Client: The target is a HesA/MoeB/ThiF family protein from Thermosipho: MIFDCLDNIEGRLILDDLSHKLNIPLIHGAVERFFGQITVILPNVTKSLLNILKGYVFPTTPQVFPPAVLITASFQVLEAIKILSGNLEDALVNKLLFFDLQDNYFETIRI

The starting nanobody, numbered sequentially along its chain, is: QVQLVESGGGLVQAGGSLRLSCAASERISHFNYMGWFRQAPGKEREFVAAINRRGDSTDYADSVKGRFTISRDNNKNTISLQMNSLKPEDTAVYYCAAVQIMGAPFREDGVHHWGQGTQVTVSS

Backbone model:
């Protein structure tokens, strides 16, 4: 199982490629200030991370807010537990969890 | 559920101006990109303009560059499209759109939320 804890698009795409070549799950997470997002990449089941992030924009250096990092990491571990326990129906498969901690906003988006 | 509501459409003579607005039911900072698409009768929906979360990066279709300006209004929680030097070719239904995923570009197949559209008609 691969955890994406990176802060740049190039590294994330390397992990995406490795996940597909080895046929192992990738747990994507990204943060920017108070925002976070989490999704599960399953080779041959979900869209690849490359497909989700099509047409890269040159990255800006994200400002990091430690609570957002900790919350994103906690969700990633939870997704890993769901997968390892065989509970894929409860996982973020073809779904993305987005949050904004400034106003306690949470939304699951179908992808 | 996010709602996007367009306003400001209507009938205008060629060479005239219109200002479209899009009000969001929640903070526009929740979206990575917001912008506009348009669809003329019998044609595919096409990109018009986009603005990023911070408002410091904008993009435009070649057909509207120099005539259209996208902006955001933090006080009203809206984005706007100022359309100047309008042409009959600009006649379309204009849709407000939002992309929420971080790192995803502003493209039709990546839009998560659509408005219902507002008609713009440019007469000769």
């Amino acid at each position: 199982m691969i955890f994406d804890c990176l802060d740049n698009i190039e590294g994330r795409l390397i992990l995406d490629d490795l996940s597909h070549k080895l046929n192992i799950p990738l747990i994507h997470g990204a943060v920017e200030r108070f925002f976070g997002q989490i999704t599960v990449i399953l080779p041959n089941v979900t869209k690849s991370l490359l497909n989700i992030l099509k047409g890269y924009v040159f990255p800006t250096t994200p400002q990091v807010f430690p609570p957002a990092v900790l919350i994103t990491a906690s969700f990633q571990v939870l997704e890993a537990i769901k997968i390892l326990s065989g509970n894929l129906e409860d996982a973020l498969v073809n779904k993305l969890l987005f949050f904004d901690l400034q106003d306690n906003y949470f939304e699951t988006i179908r992808i | 559920q996010v709602q996007l509501v367009e306003s400001g459409g209507g009938l205008v003579q060629a060479g005239g101006s219109l200002r479209l607005s899009c009000a969001a039911s929640e903070r526009i900072s929740h979206f990575n990109y917001m912008g506009w698409f348009r669809q003329a009768p019998g044609k595919e929906r096409e990109f018009v303009a986009a603005i990023n979360r911070r408002g410091d990066s904008t993009d435009y279709a070649d057909s509207v560059k120099g005539r259209f300006t996208i902006s955001r209004d933090n006080n009203k929680n809206t984005i706007s499209l100022q359309m100047n030097s309008l042409k009959p070719e600009d006649t379309a239904v204009y849709y407000c759109a939002a992309v929420q995923i971080m790192g995803a570009p502003f493209r039709e197949d990546g839009v998560h939320h659509w408005g219902q559209g507002t008609q713009v008609t440019v007469s000769s």

Consultant: All structures and outcomes here come from computation, not measurement.

Client: How does the binder mutant Ile101→Thr/Met102→Val fare?

Consultant: It comes out behind in the prediction. In the parent sequence, CDR3's Ile101 rests against target Ile52, Leu96 and Ile111, and Met102 against target Phe35, Gly36 and Gln37. The mutant cannot be placed reliably. Lost hydrophobic bulk may be responsible, but neither edit can be singled out.

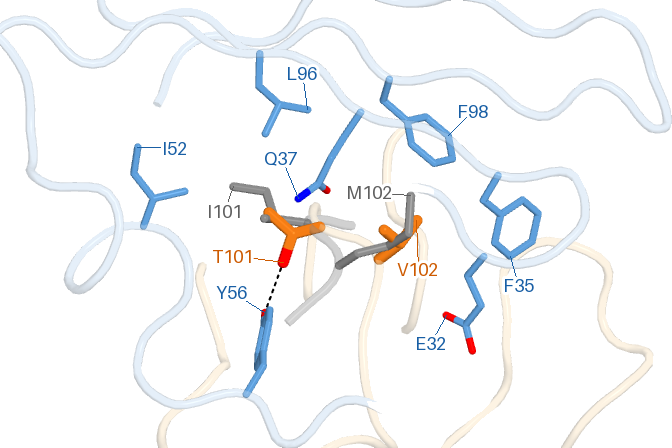
Ile101→Thr/Met102→Val, with old side chains gray, new ones orange, and target residues including Phe35, Gln37 and Leu96 blue. In every panel, a dashed line is a polar contact in that particular model; only those that persist from model to model count as bonds in the text.

Client: What about Met102→Leu?

Consultant: It is predicted to be tolerated, and the parent sequence stays. Leucine keeps methionine's packing and backbone hydrogen bond to target Gln37. It adds target Val31, and binder Tyr33 bonds to target Phe58's backbone, without net benefit.

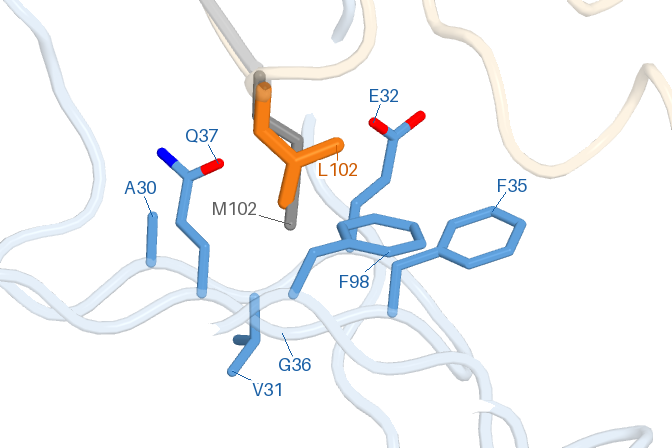
Met102→Leu beside target Val31, Phe35 and Gln37.

Client: And His30→Arg, in CDR1?

Consultant: The modelled interaction gets stronger, so this becomes the parent sequence. Histidine hydrogen-bonds to target Asp100 and Asp103; arginine forms salt bridges with them and extends its packing to target Phe98. A long, positive side chain probably suits this acidic patch and its aromatic neighbours. Binder Glu26 also loses its hydrogen bond to target Tyr105 and its unfavorable closeness to target Glu107.

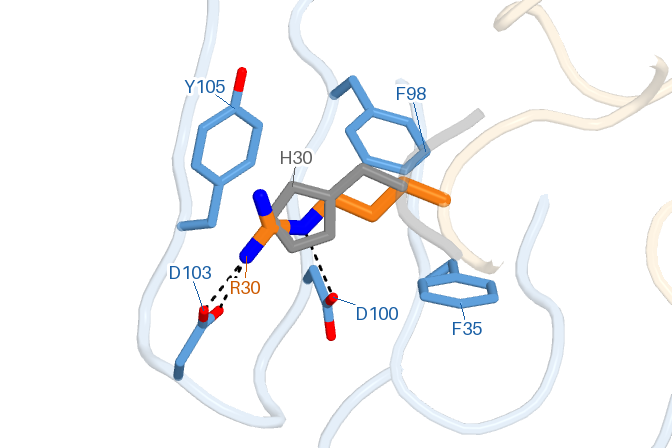
His30→Arg with target Phe98, Asp100, Asp103 and Tyr105.

Client: What does neighbouring Ser29→Glu do?

Consultant: It comes out level in the prediction and is dropped. Either side chain only grazes target Phe35. Binder Arg27 trades packing against target Asp103 for a salt bridge with target Asp100.

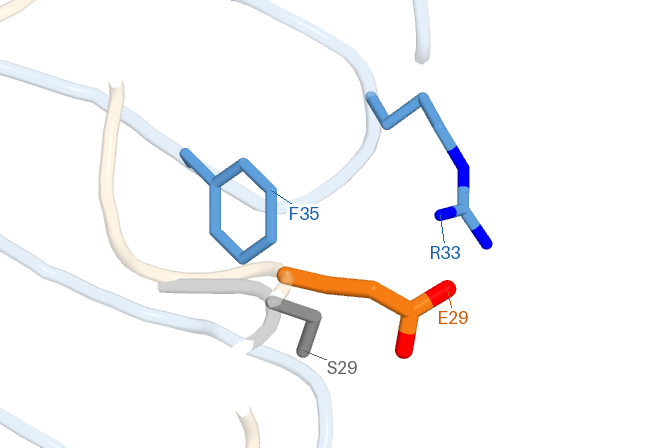
Ser29→Glu near target Arg33 and Phe35.

Client: And Ser57→Gly, in CDR2?

Consultant: The modelled interaction is essentially unchanged, so serine stays. It merely brushes target Phe58, apparently leaving glycine little to lose.

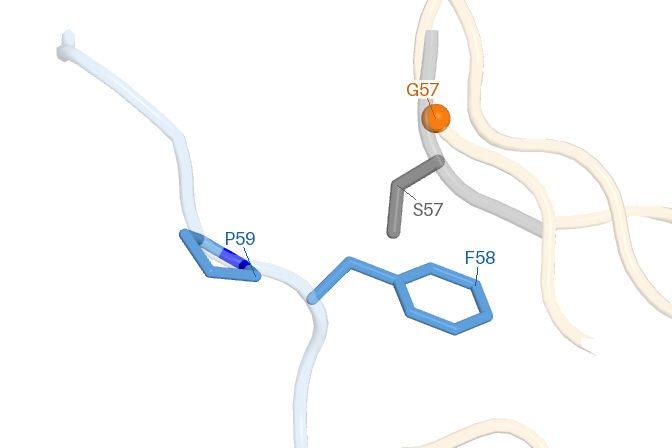
Ser57→Gly near target Phe58 and Pro59.

Client: How about Ala104→Ile, in CDR3?

Consultant: The calculation is indifferent, and alanine remains. Isoleucine presses against Ile52 and Leu53 in a target helix that alanine scarcely reaches. However, binder Ile101 loses target Ile52, so the gain and loss may cancel.

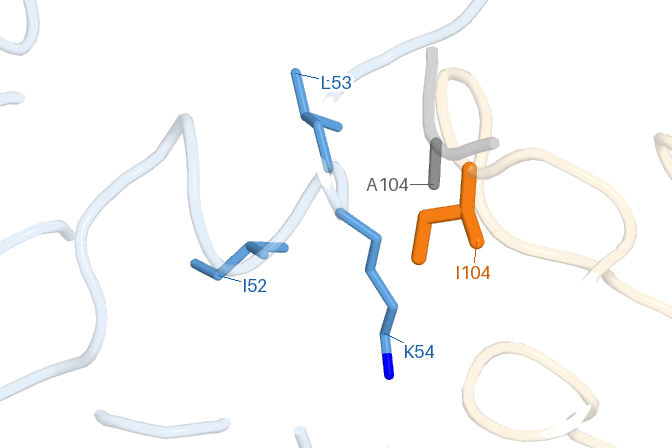
Ala104→Ile beside target Ile52 and Leu53.

Client: What happens with Pro105→Thr?

Consultant: It is predicted to be advantageous and is carried forward. Proline lies against target Leu53, Lys54 and Val57. Threonine instead hydrogen-bonds to the backbone of target Leu53 and Lys54 and touches target Tyr56. It offers a hydroxyl and a backbone NH, which proline lacks, and these plausibly suit the accessible target backbone.

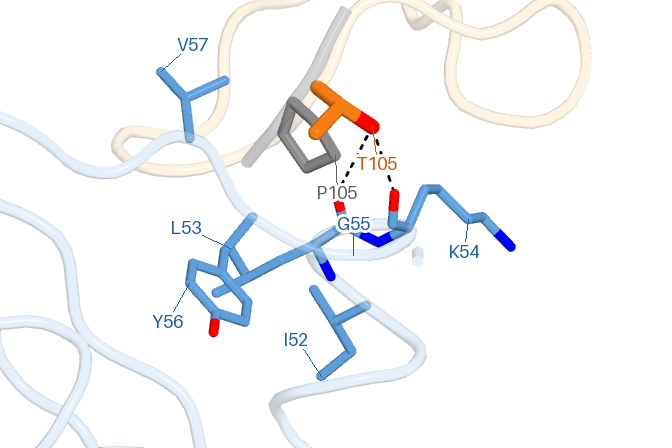
Pro105→Thr with target Leu53, Lys54, Tyr56 and Val57.

Client: And Ile101→Leu/Met102→Phe?

Consultant: This mutant is strongly disfavored by the calculation. The parent residues cover Leu96, Ala30, Val31 and Phe35 through Gln37 on the target's strands, whereas the mutant finds no dependable placement. Altered branching or a rigid ring may fit poorly; the pair cannot separate these.

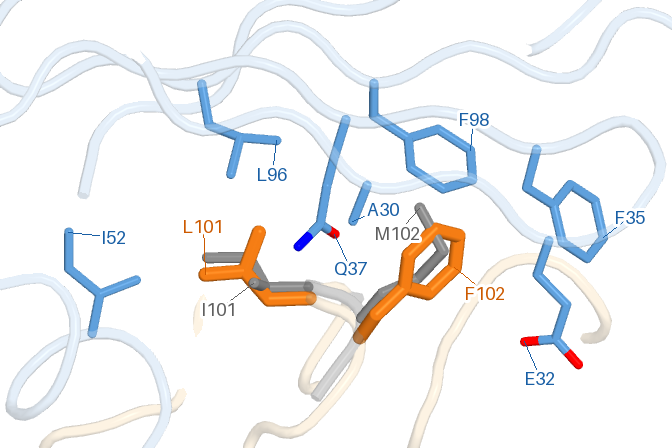
Ile101→Leu/Met102→Phe with target Phe35, Gln37 and Leu96.

Client: What about Arg30→Pro?

Consultant: It is expected to be a much weaker binder. No trustworthy arrangement emerges, but proline cannot replace arginine's salt bridges to the target aspartates, and it may also distort CDR1.

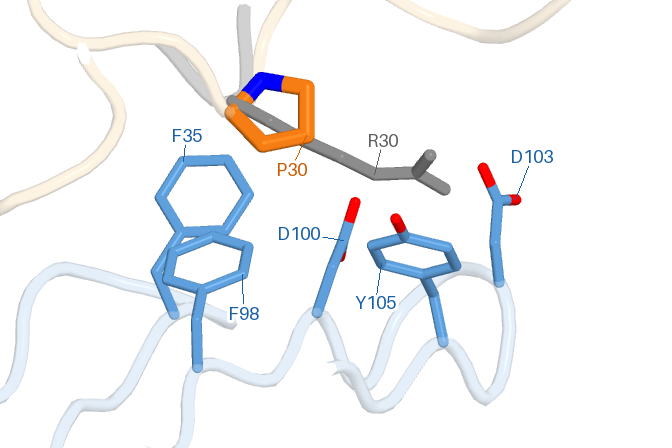
Arg30→Pro with target Asp100, Asp103 and Tyr105.

Client: And Glu108→Asp, in CDR3?

Consultant: The modelled interaction gets weaker. Neither residue steadily touches the target, so direct contacts do not explain this. The loop may shift: among other changes, binder Thr105 loses a hydrogen bond to target Leu53, and binder His112 leaves target Ile109.

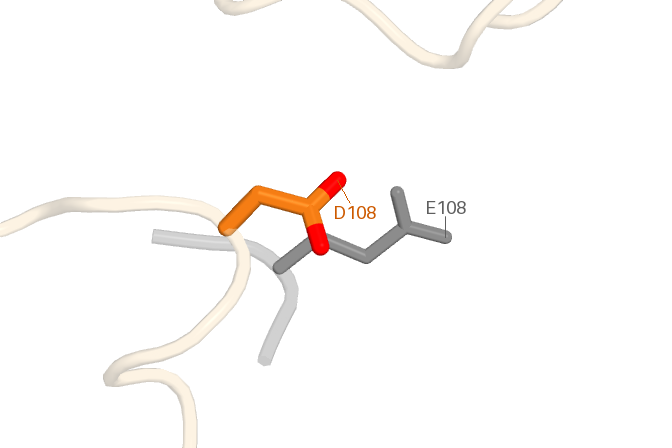
Glu108→Asp, with no target residue near enough to draw.

Client: How does Arg30→Lys compare?

Consultant: It is predicted to be damaging, so arginine stays. Lysine still touches target Tyr105 but loses target Phe98 and the salt bridges. Charge alone seems insufficient; arginine's broad, flat tip probably spans the aspartates better.

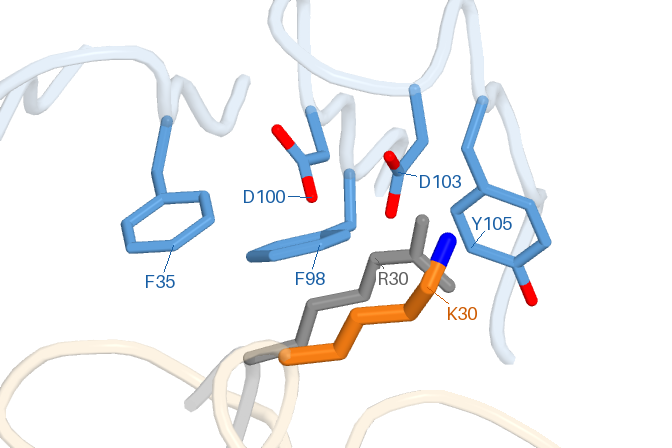
Arg30→Lys with target Phe98, Asp100, Asp103 and Tyr105.

Client: What of Gln100→Met/Gly103→Leu, in CDR3?

Consultant: This mutant comes out ahead in the prediction and becomes the parent sequence. Methionine replaces glutamine's hydrogen bond to target Glu107 with packing, while keeping target Phe98 and Ile109. Where glycine hardly makes contact, leucine reaches target Ile9, Arg12, Leu53 and Pro59. Burying more nonpolar surface may help, though neither edit is isolated.

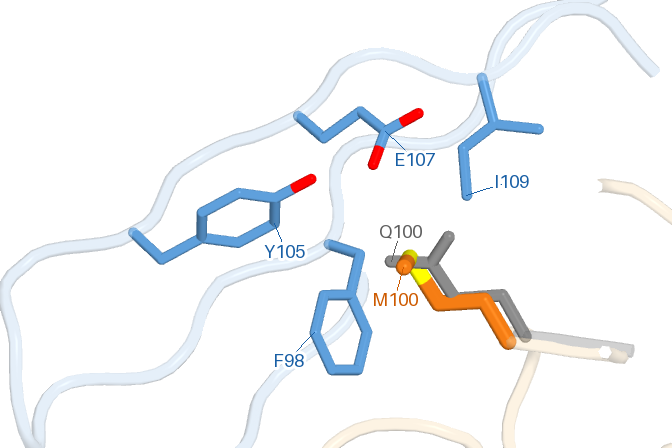
Gln100→Met with target Phe98, Tyr105, Glu107 and Ile109.

Client: And Arg107→Gly?

Consultant: It falls far behind in the prediction. Arginine's packing against target Lys54 disappears, binder Met100 loses target Glu107, and binder Thr105 loses a hydrogen bond to target Leu53. Glycine may loosen CDR3 as well as removing a contact.

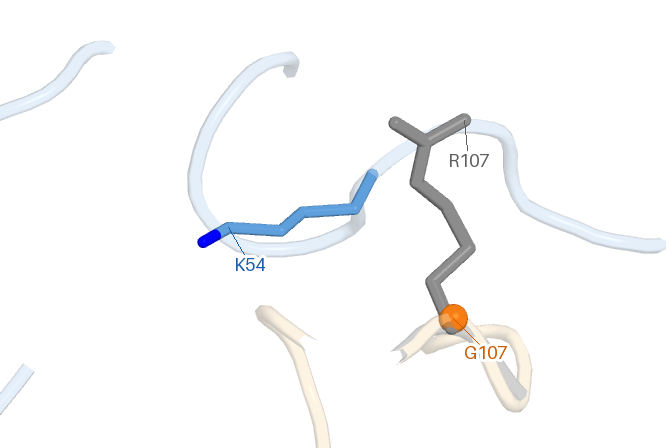
Arg107→Gly beside target Lys54.

Client: What does Met102→Leu do in the current parent sequence?

Consultant: Here it is favored by the calculation, and it is kept. Leucine gives up target Ala30, gains target Glu32 and Phe98, and preserves the backbone bond to target Gln37. Binder His112 also reaches target Ile111. Since the same edit is neutral in the starting sequence, its value apparently depends on the intervening edits.

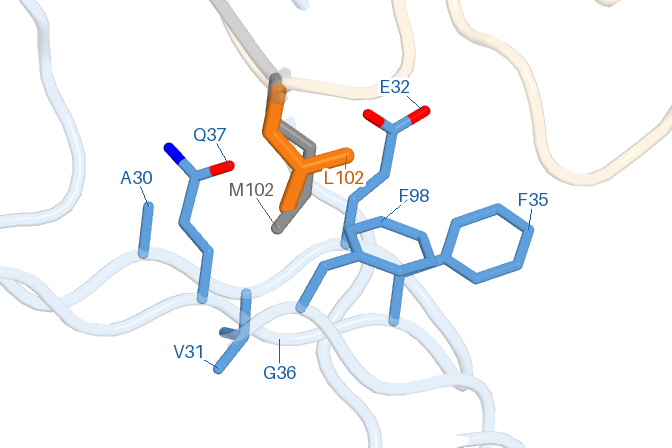
Met102→Leu with target Glu32, Gln37 and Phe98.

Client: How about Ile101→Ala?

Consultant: The modelled interaction gets much weaker. Isoleucine sits against target Leu96, which alanine only skims. Binder Ala104 and Thr105 also lose packing and hydrogen bonds, respectively, with target Leu53, suggesting that isoleucine's bulk positions the loop.

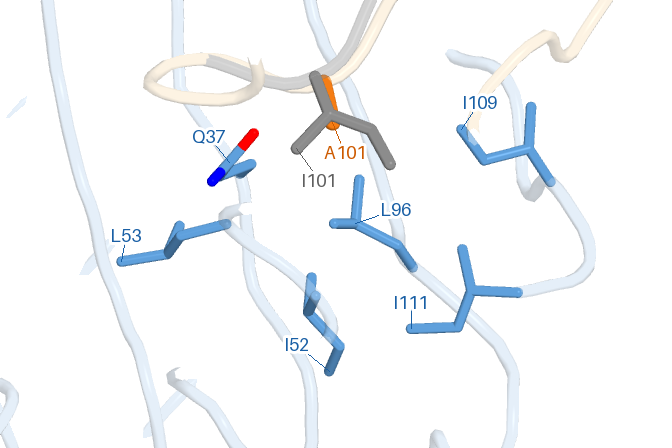
Ile101→Ala with target Gln37, Leu53 and Leu96.

Client: And Leu102→Tyr?

Consultant: It is predicted to be very damaging. Tyrosine retains the backbone bond and touches target Ala30 and Glu32, but loses packing with target Val31, Phe35 through Gln37, and Phe98. Its ring is probably too large and rigid for leucine's site.

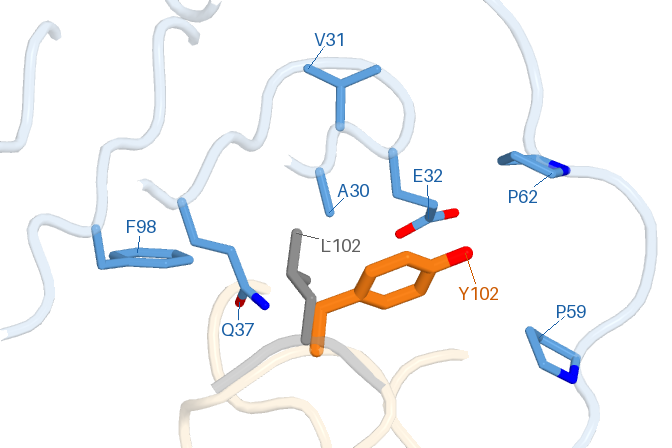
Leu102→Tyr with target Ala30, Glu32 and Gln37.

Client: What about Arg27→Lys/Leu102→Val?

Consultant: A far weaker binder is expected. In CDR1, lysine keeps the salt bridge to target Asp103 but loses arginine's packing there. Of leucine's target partners, valine retains only Gln37. Its short reach is a plausible cause, though either edit could contribute.

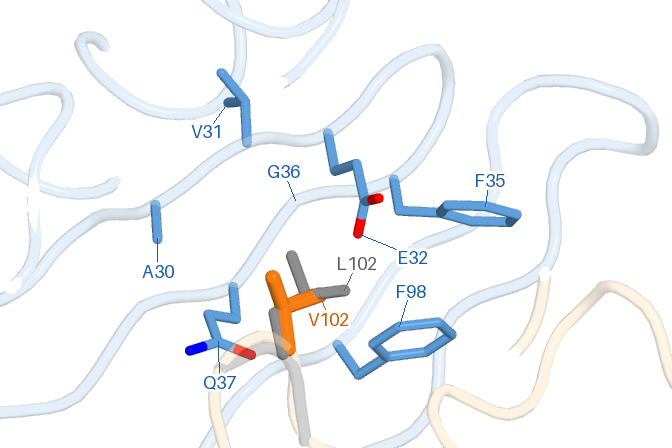
Leu102→Val with target Phe35, Gln37 and Phe98.

Client: Which design is best overall?

Consultant: The one carrying His30→Arg/Gln100→Met/Met102→Leu/Gly103→Leu/Pro105→Thr. It comes out far ahead of the start in the prediction, with moderate confidence in its modelled interface: QVQLVESGGGLVQAGGSLRLSCAASERISRFNYMGWFRQAPGKEREFVAAINRRGDSTDYADSVKGRFTISRDNNKNTISLQMNSLKPEDTAVYYCAAVMILLATFREDGVHHWGQGTQVTVSS

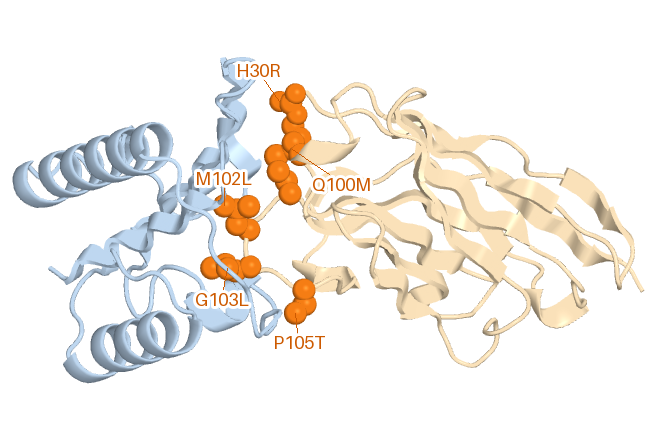
The final complex, with the target pale blue, the binder pale orange and changed side chains as orange spheres.

Client: What does this target want from a binder?

Consultant: The predictions favor arginine at binder position 30, bridging target Asp100 and Asp103, and a hydrophobic CDR3 stretch. There, Ile101 meets target Leu96, while Leu102 fits between target Phe35 and Phe98 and bonds through its backbone to target Gln37. Binder Met100 and Leu103 are favored as a pair. Further along, the calculation prefers Thr105 for hydrogen bonds to the target backbone, Arg107 against target Lys54, and Glu108 over aspartate.

On the binder, the predictions argue against lysine or proline at 30, alanine at 101, tyrosine at 102 and glycine at 107. Valine and phenylalanine at 102 are also suspect, though seen only alongside other edits. The edits at 29, 57 and 104 make little predicted difference.